# Nanobody edits against reactive intermediate/imine deaminase

The target was reactive intermediate/imine deaminase: MKEVLFSKDAPVPIGPYSQAIKTGNLIFLSGQIGINPSTGSLFTTLEEQFHQIMKNIQAILKISNASLDSIIKTTIFITNMSEFPQINDLYKQYFTSSFPARSTVEVSKLPKSALIEIEAIAWAP

The starting nanobody, numbered sequentially along its chain, was: QVQLQESGGGLVQAGGSLRLSCTTSGFTISNGVLSWFRQAPGEEREFVGAILGNPGAADYADSVKGRFTISRDNAKNTFYLQMNSLKTEDTAVYYCAAMPYGGTVAESNYQYWGQGTQVTVSS

Here is the predicted structure of the unmutated complex.
Amino acid sequence: MKEVLFSKDAPVPIGPYSQAIKTGNLIFLSGQIGINPSTGSLFTTLEEQFHQIMKNIQAILKISNASLDSIIKTTIFITNMSEFPQINDLYKQYFTSSFPARSTVEVSKLPKSALIEIEAIAWAP
Amino acid sequence: QVQLQESGGGLVQAGGSLRLSCTTSGFTISNGVLSWFRQAPGEEREFVGAILGNPGAADYADSVKGRFTISRDNAKNTFYLQMNSLKTEDTAVYYCAAMPYGGTVAESNYQYWGQGTQVTVSS
């Protein structure tokens, strides 16, 4: 049985997808981009977008009483690989013990011209 | 033309219950985000809760979590707000609102609004 997760504190879906799907103990989160919740527009900087993405992921995981430490896999999509060192510095701040498995991929474009998008898989008993 | 119409408002004693309905026409509620907002006198309109028309997952403002429930009946193109354990601070004009997809639950993202129904909770 799949359960649709919805948090009012993350962007409402803009198309035919869910913020996340839980099946058994696994949570599959849709990719997040750094939309400012007050304005509905992207934050301007990579750092701001990254921070907001992590807030969105946290809000969605909280629906199932999970946290960022519940994440077992991330996939990071970026439009400029030269930003990779900055992304690593930001990323490590959000995990307290072990880091998730990770892929990082440079892409030509992201939705709404975002600089970064992150999707995640979490485990939550 | 899209129209939303609230009903079910009224006077209720604290601790009581009330159920609001929002009937829609011109908008298929299974295709959108359906929400309730409220506005007390002299205050800004505030978010109460939202439900996805499909598959019906919902979330709520912290002040009403556990007391209020949003549901919908896609066949009747109607969604509801069940309010339990009402408090005097729940007194407000309640608005239903809808948007297709997209955005956040911020008030500015909702394209369609009802005219409001008064809920008064007396001590």

All structures and binding effects described here were computed, not measured.

## P55->F, A58->W, D59->H and Y101->Q

There was reason to expect that these edits together would weaken binding relative to the starting design, the initial baseline. Binder D59, in CDR2, had rested against target F6, S7 and K8 and hydrogen-bonded to the K8 backbone. Binder P55 had contacted target V4, while binder A58 and Y101 were peripheral. The variant could not be placed reliably, leaving the cause unresolved, and was dropped.

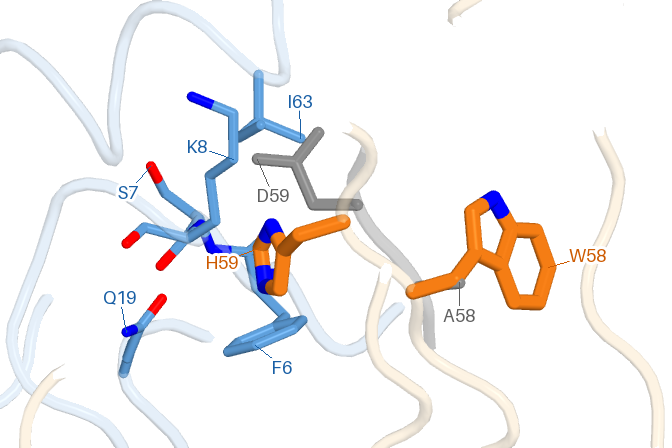
D59->H and A58->W overlaid on the baseline pose near target F6 and K8, with old side chains gray, new ones orange and target residues blue. Dashes in these pictures mark polar contacts in a single prediction; a bond that most other predictions lack is treated as absent in the text.

## D59->K and Y101->F

Were the binder to take on this pair, the predicted result would be weaker binding. Binder D59 lay near the similarly charged target D9, so lysine might have relieved repulsion, while Y101->F removed a hydroxyl at the interface's edge. No dependable pose emerged, so any electrostatic benefit was apparently outweighed. The baseline stood.

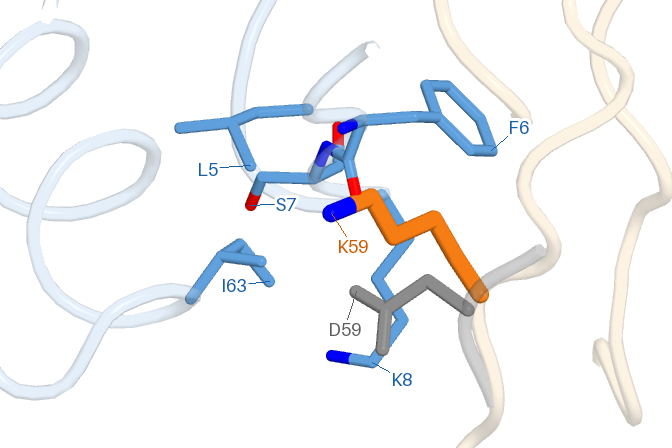
D59->K overlaid on the baseline pose near target F6, S7 and K8.

## L52->V

L52->V appeared inconsequential for predicted binding. Valine kept leucine's contact with target F6, suggesting that a shorter aliphatic side chain sufficed, although binder P55 lost its packing against target V4. The edit was not retained.

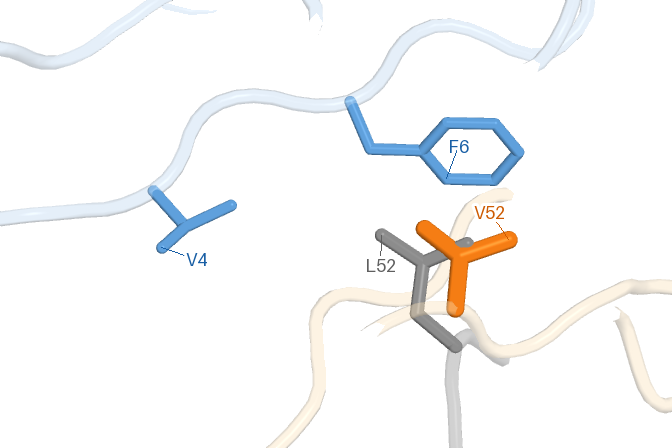
L52->V beside target V4 and F6.

## G103->Y

Scoring G103->Y, in CDR3, suggested better predicted binding. Glycine had offered only a backbone hydrogen bond to target V12. Tyrosine kept it, packed against target I14, I35, G40 and K112, and hydrogen-bonded to K112. An aromatic ring with a polar tip plausibly suited this largely nonpolar patch bordered by lysine. This variant became the baseline.

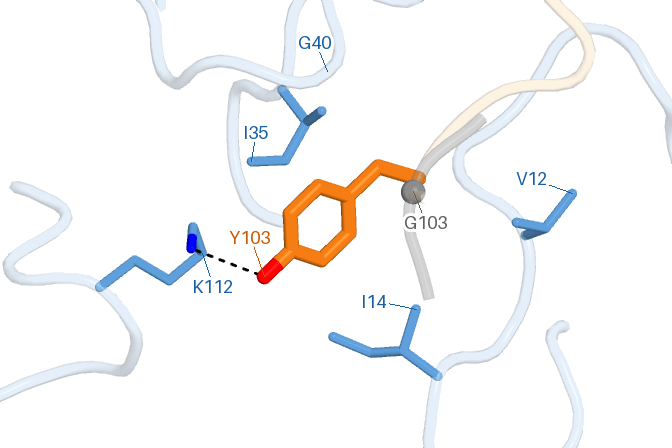
G103->Y among target V12, I14, I35, G40 and K112.

## G102->F

There was reason to expect that G102->F would make binding much weaker. In the new baseline, binder G102 only grazed target V12 and I14, and phenylalanine left no trustworthy pose. The loop may have needed glycine's flexibility or lacked room for a ring. Glycine stayed.

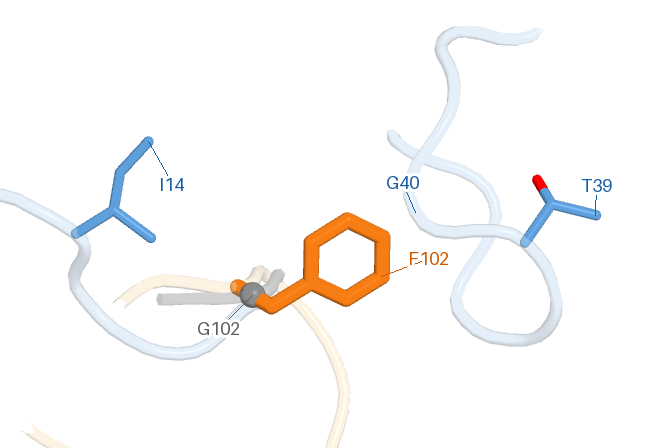
G102->F near target I14, T39 and G40.

## A58->V

Were the binder to adopt A58->V, a large loss of binding would be expected. Alanine had scarcely reached target F6, and the valine variant could not be positioned with confidence. So slight a contact did not explain the loss, though the larger side chain might have disturbed CDR2. The edit was discarded.

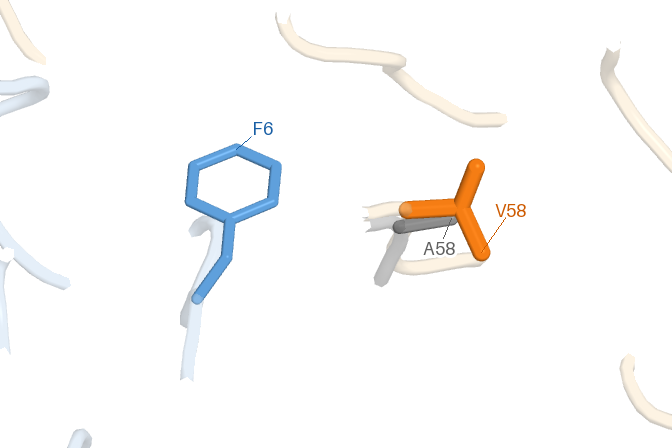
A58->V beside target F6.

## L52->F and P55->L

This pair appeared strongly detrimental to predicted binding. Binder L52 had lain against target F6 and P13, and binder P55 against target V4; the new contacts were uncertain. Crowding by phenylalanine or loss of proline's rigidity could have contributed, but neither edit was isolated. The baseline was unchanged.

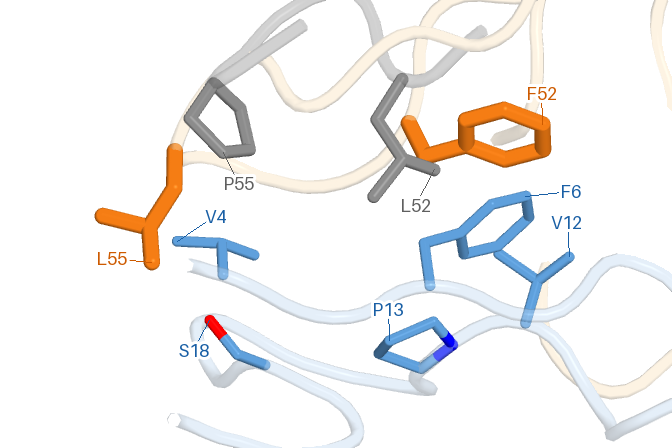
L52->F and P55->L near target V4, F6 and P13.

## A58->F and D59->Q

Computation suggested far poorer binding with these edits, and neither was kept. No reliable pose showed whether glutamine preserved aspartate's hydrogen bond to the target K8 backbone. Its longer, neutral side chain may have fitted badly, but enlarging binder A58 near target F6 had already been unfavorable alone.

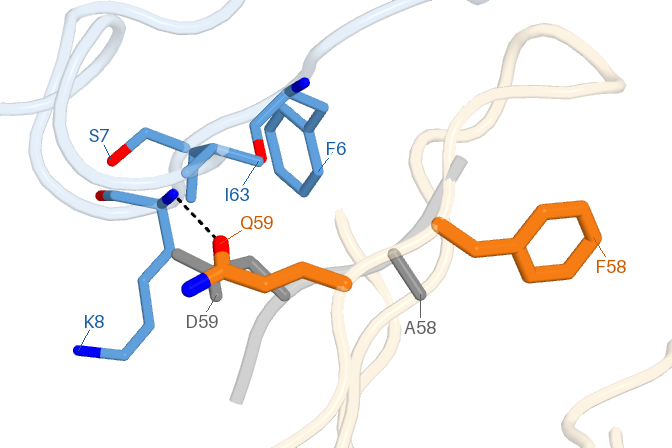
D59->Q and A58->F near target F6, S7 and K8.

## D59->P and Y103->W

Much weaker binding was to be expected from this combination, which was set aside. Proline could not reproduce aspartate's side-chain hydrogen bonding, and tryptophan may have been too bulky for tyrosine's place among target I14, I35 and K112. Without a credible pose, both explanations remained conjectures.

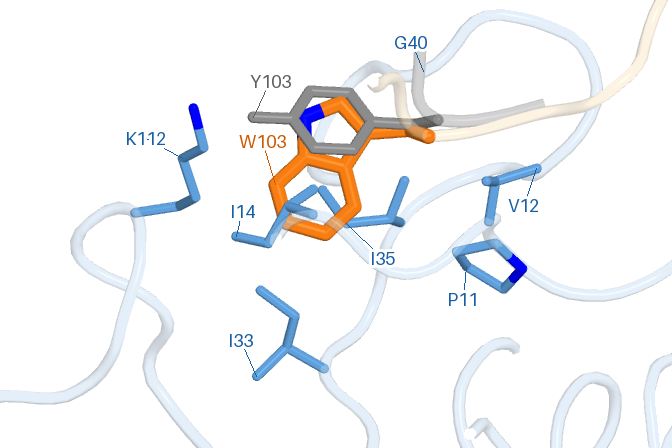
Y103->W among target I14, I35, G40 and K112.

## A50->V, L52->Y, A58->F and Y103->I

Taking on these edits was predicted to cost the binder much of its affinity. The CDR2 edits all added bulk around target F6, possibly crowding it, while isoleucine lacked the hydroxyl with which binder Y103 could bond to target K112. The new arrangement was unresolved, and the baseline remained.

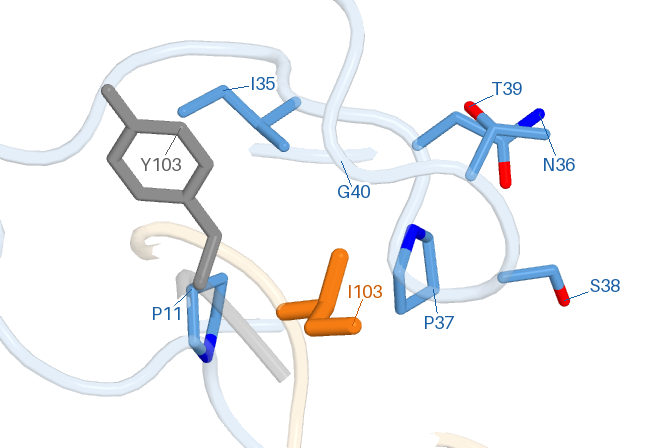
Y103->I near target P11, I35 and G40.

## A57->Y and D59->T

These edits appeared highly detrimental to modelled binding and were rejected. Binder A57 had only brushed target V4 and F6. Tyrosine may not have fitted there, or threonine may have failed to replace aspartate's bond to the target K8 backbone; the modelled complex was too uncertain to tell.

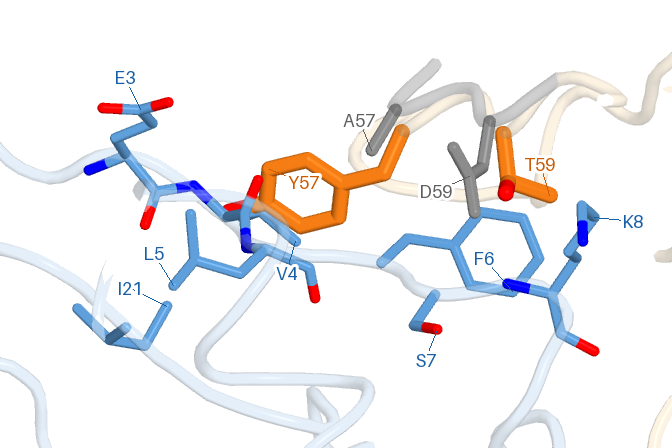
D59->T and A57->Y overlaid on the baseline pose near target V4, F6 and K8.

## L52->V, A57->L, D59->L and T104->M

Scoring this set suggested much poorer predicted binding. Binder D59 and T104 had hydrogen-bonded to the backbones of target K8 and P37, respectively, which their nonpolar replacements could not do through their side chains. L52->V had been tolerated in the starting design, whereas A57->L was never tested alone. No convincing pose resulted, and the baseline held.

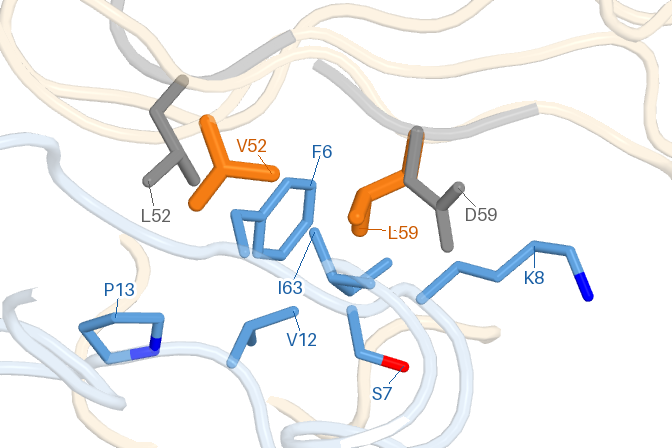
D59->L and L52->V overlaid on the baseline pose near target F6, K8 and P13.

## D59->F

There was reason to expect that D59->F alone would make binding far weaker. Phenylalanine removed the charge near target D9, but also the group that bonded to the target K8 backbone, and no dependable pose remained. Aspartate's hydrogen bond and compact shape probably mattered more than any repulsion. It was retained.

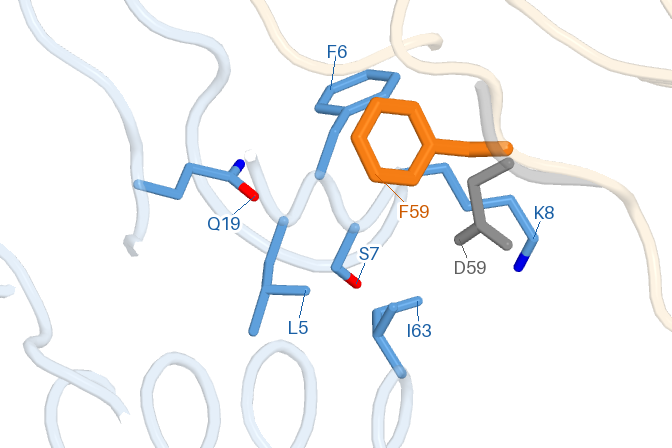
D59->F overlaid on the baseline pose near target F6, S7 and K8.

## P55->M and Y103->V

Were the binder to take on both edits, the predicted result would be improved binding. Methionine, like proline, contacted target V4. Valine kept the backbone bond to target V12 and the packing on I35 and G40, but gave up target I14 and K112. These contacts did not explain the gain, and neither edit could be credited separately. The variant became the baseline.

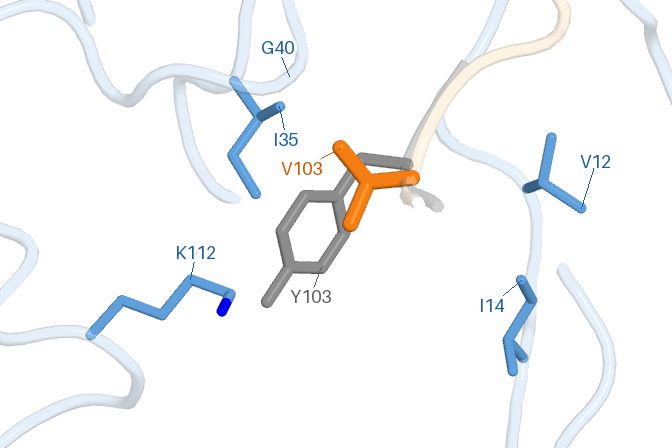
Y103->V among target V12, I14, I35, G40 and K112.

## N54->S, M99->A, Y101->Q and V103->Y

Together, these edits appeared beneficial to predicted binding and were carried forward. The restored tyrosine kept the backbone bond to target V12 and extended valine's packing to target P11, I14 and K112. Binder N54 had grazed target G15 and binder M99 had packed against target I14, but their smaller replacements made no lasting contact. Binder Q101, like its predecessor, only skimmed target I14.

Elsewhere, binder T104 gained a hydrogen bond to the target S38 backbone, and binder A57 exchanged target V4 for F6. Binder V33 and A50 lost their contacts with target V12 and F6, respectively. Tyrosine's broader packing may have helped, but its share was not isolated.

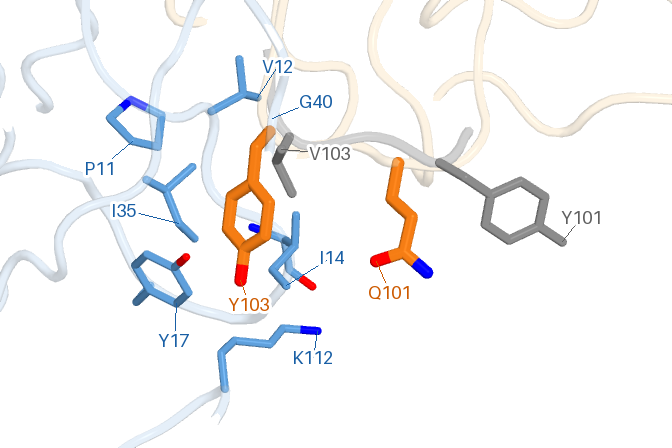
V103->Y and Y101->Q near target P11, V12, I14, I35 and K112.

## N54->S, P55->M, M99->A, Y101->Q and G103->Y in combination

These net edits defined the best design, which had a confidently modelled interface and was predicted to bind far better than the start: QVQLQESGGGLVQAGGSLRLSCTTSGFTISNGVLSWFRQAPGEEREFVGAILGSMGAADYADSVKGRFTISRDNAKNTFYLQMNSLKTEDTAVYYCAAAPQGYTVAESNYQYWGQGTQVTVSS

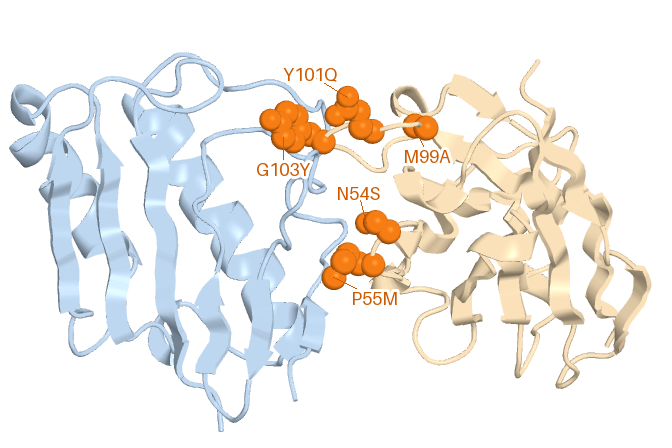
The final complex, with the target pale blue, the binder pale orange and side chains that differ from the start as orange spheres.

The predictions favored a binder that engaged two areas of the target's loops. Around target F6 and K8, they favored aspartate at binder position 59 to hydrogen-bond to the K8 backbone, with binder F47 and V105 packing against the same lysine. Target F6 was met by binder A57 and an aliphatic residue at position 52, where leucine was kept and valine tolerated.

In the second area, they favored a hydrophobic side chain at binder position 103, lying against target I35 and G40 with its backbone bonded to target V12. Tyrosine had the clearest support, although valine also featured in an improved variant. Binder T104 supplied hydrogen bonds to the backbones of target P37 and S38. Binder S54, M55, A99 and Q101 were supported only in combination.

The predictions argued against replacing binder D59, enlarging binder A58 or putting a bulky ring at binder G102. Aromatic residues at binder positions 52 and 57 also warranted caution, although they were tested only alongside other edits.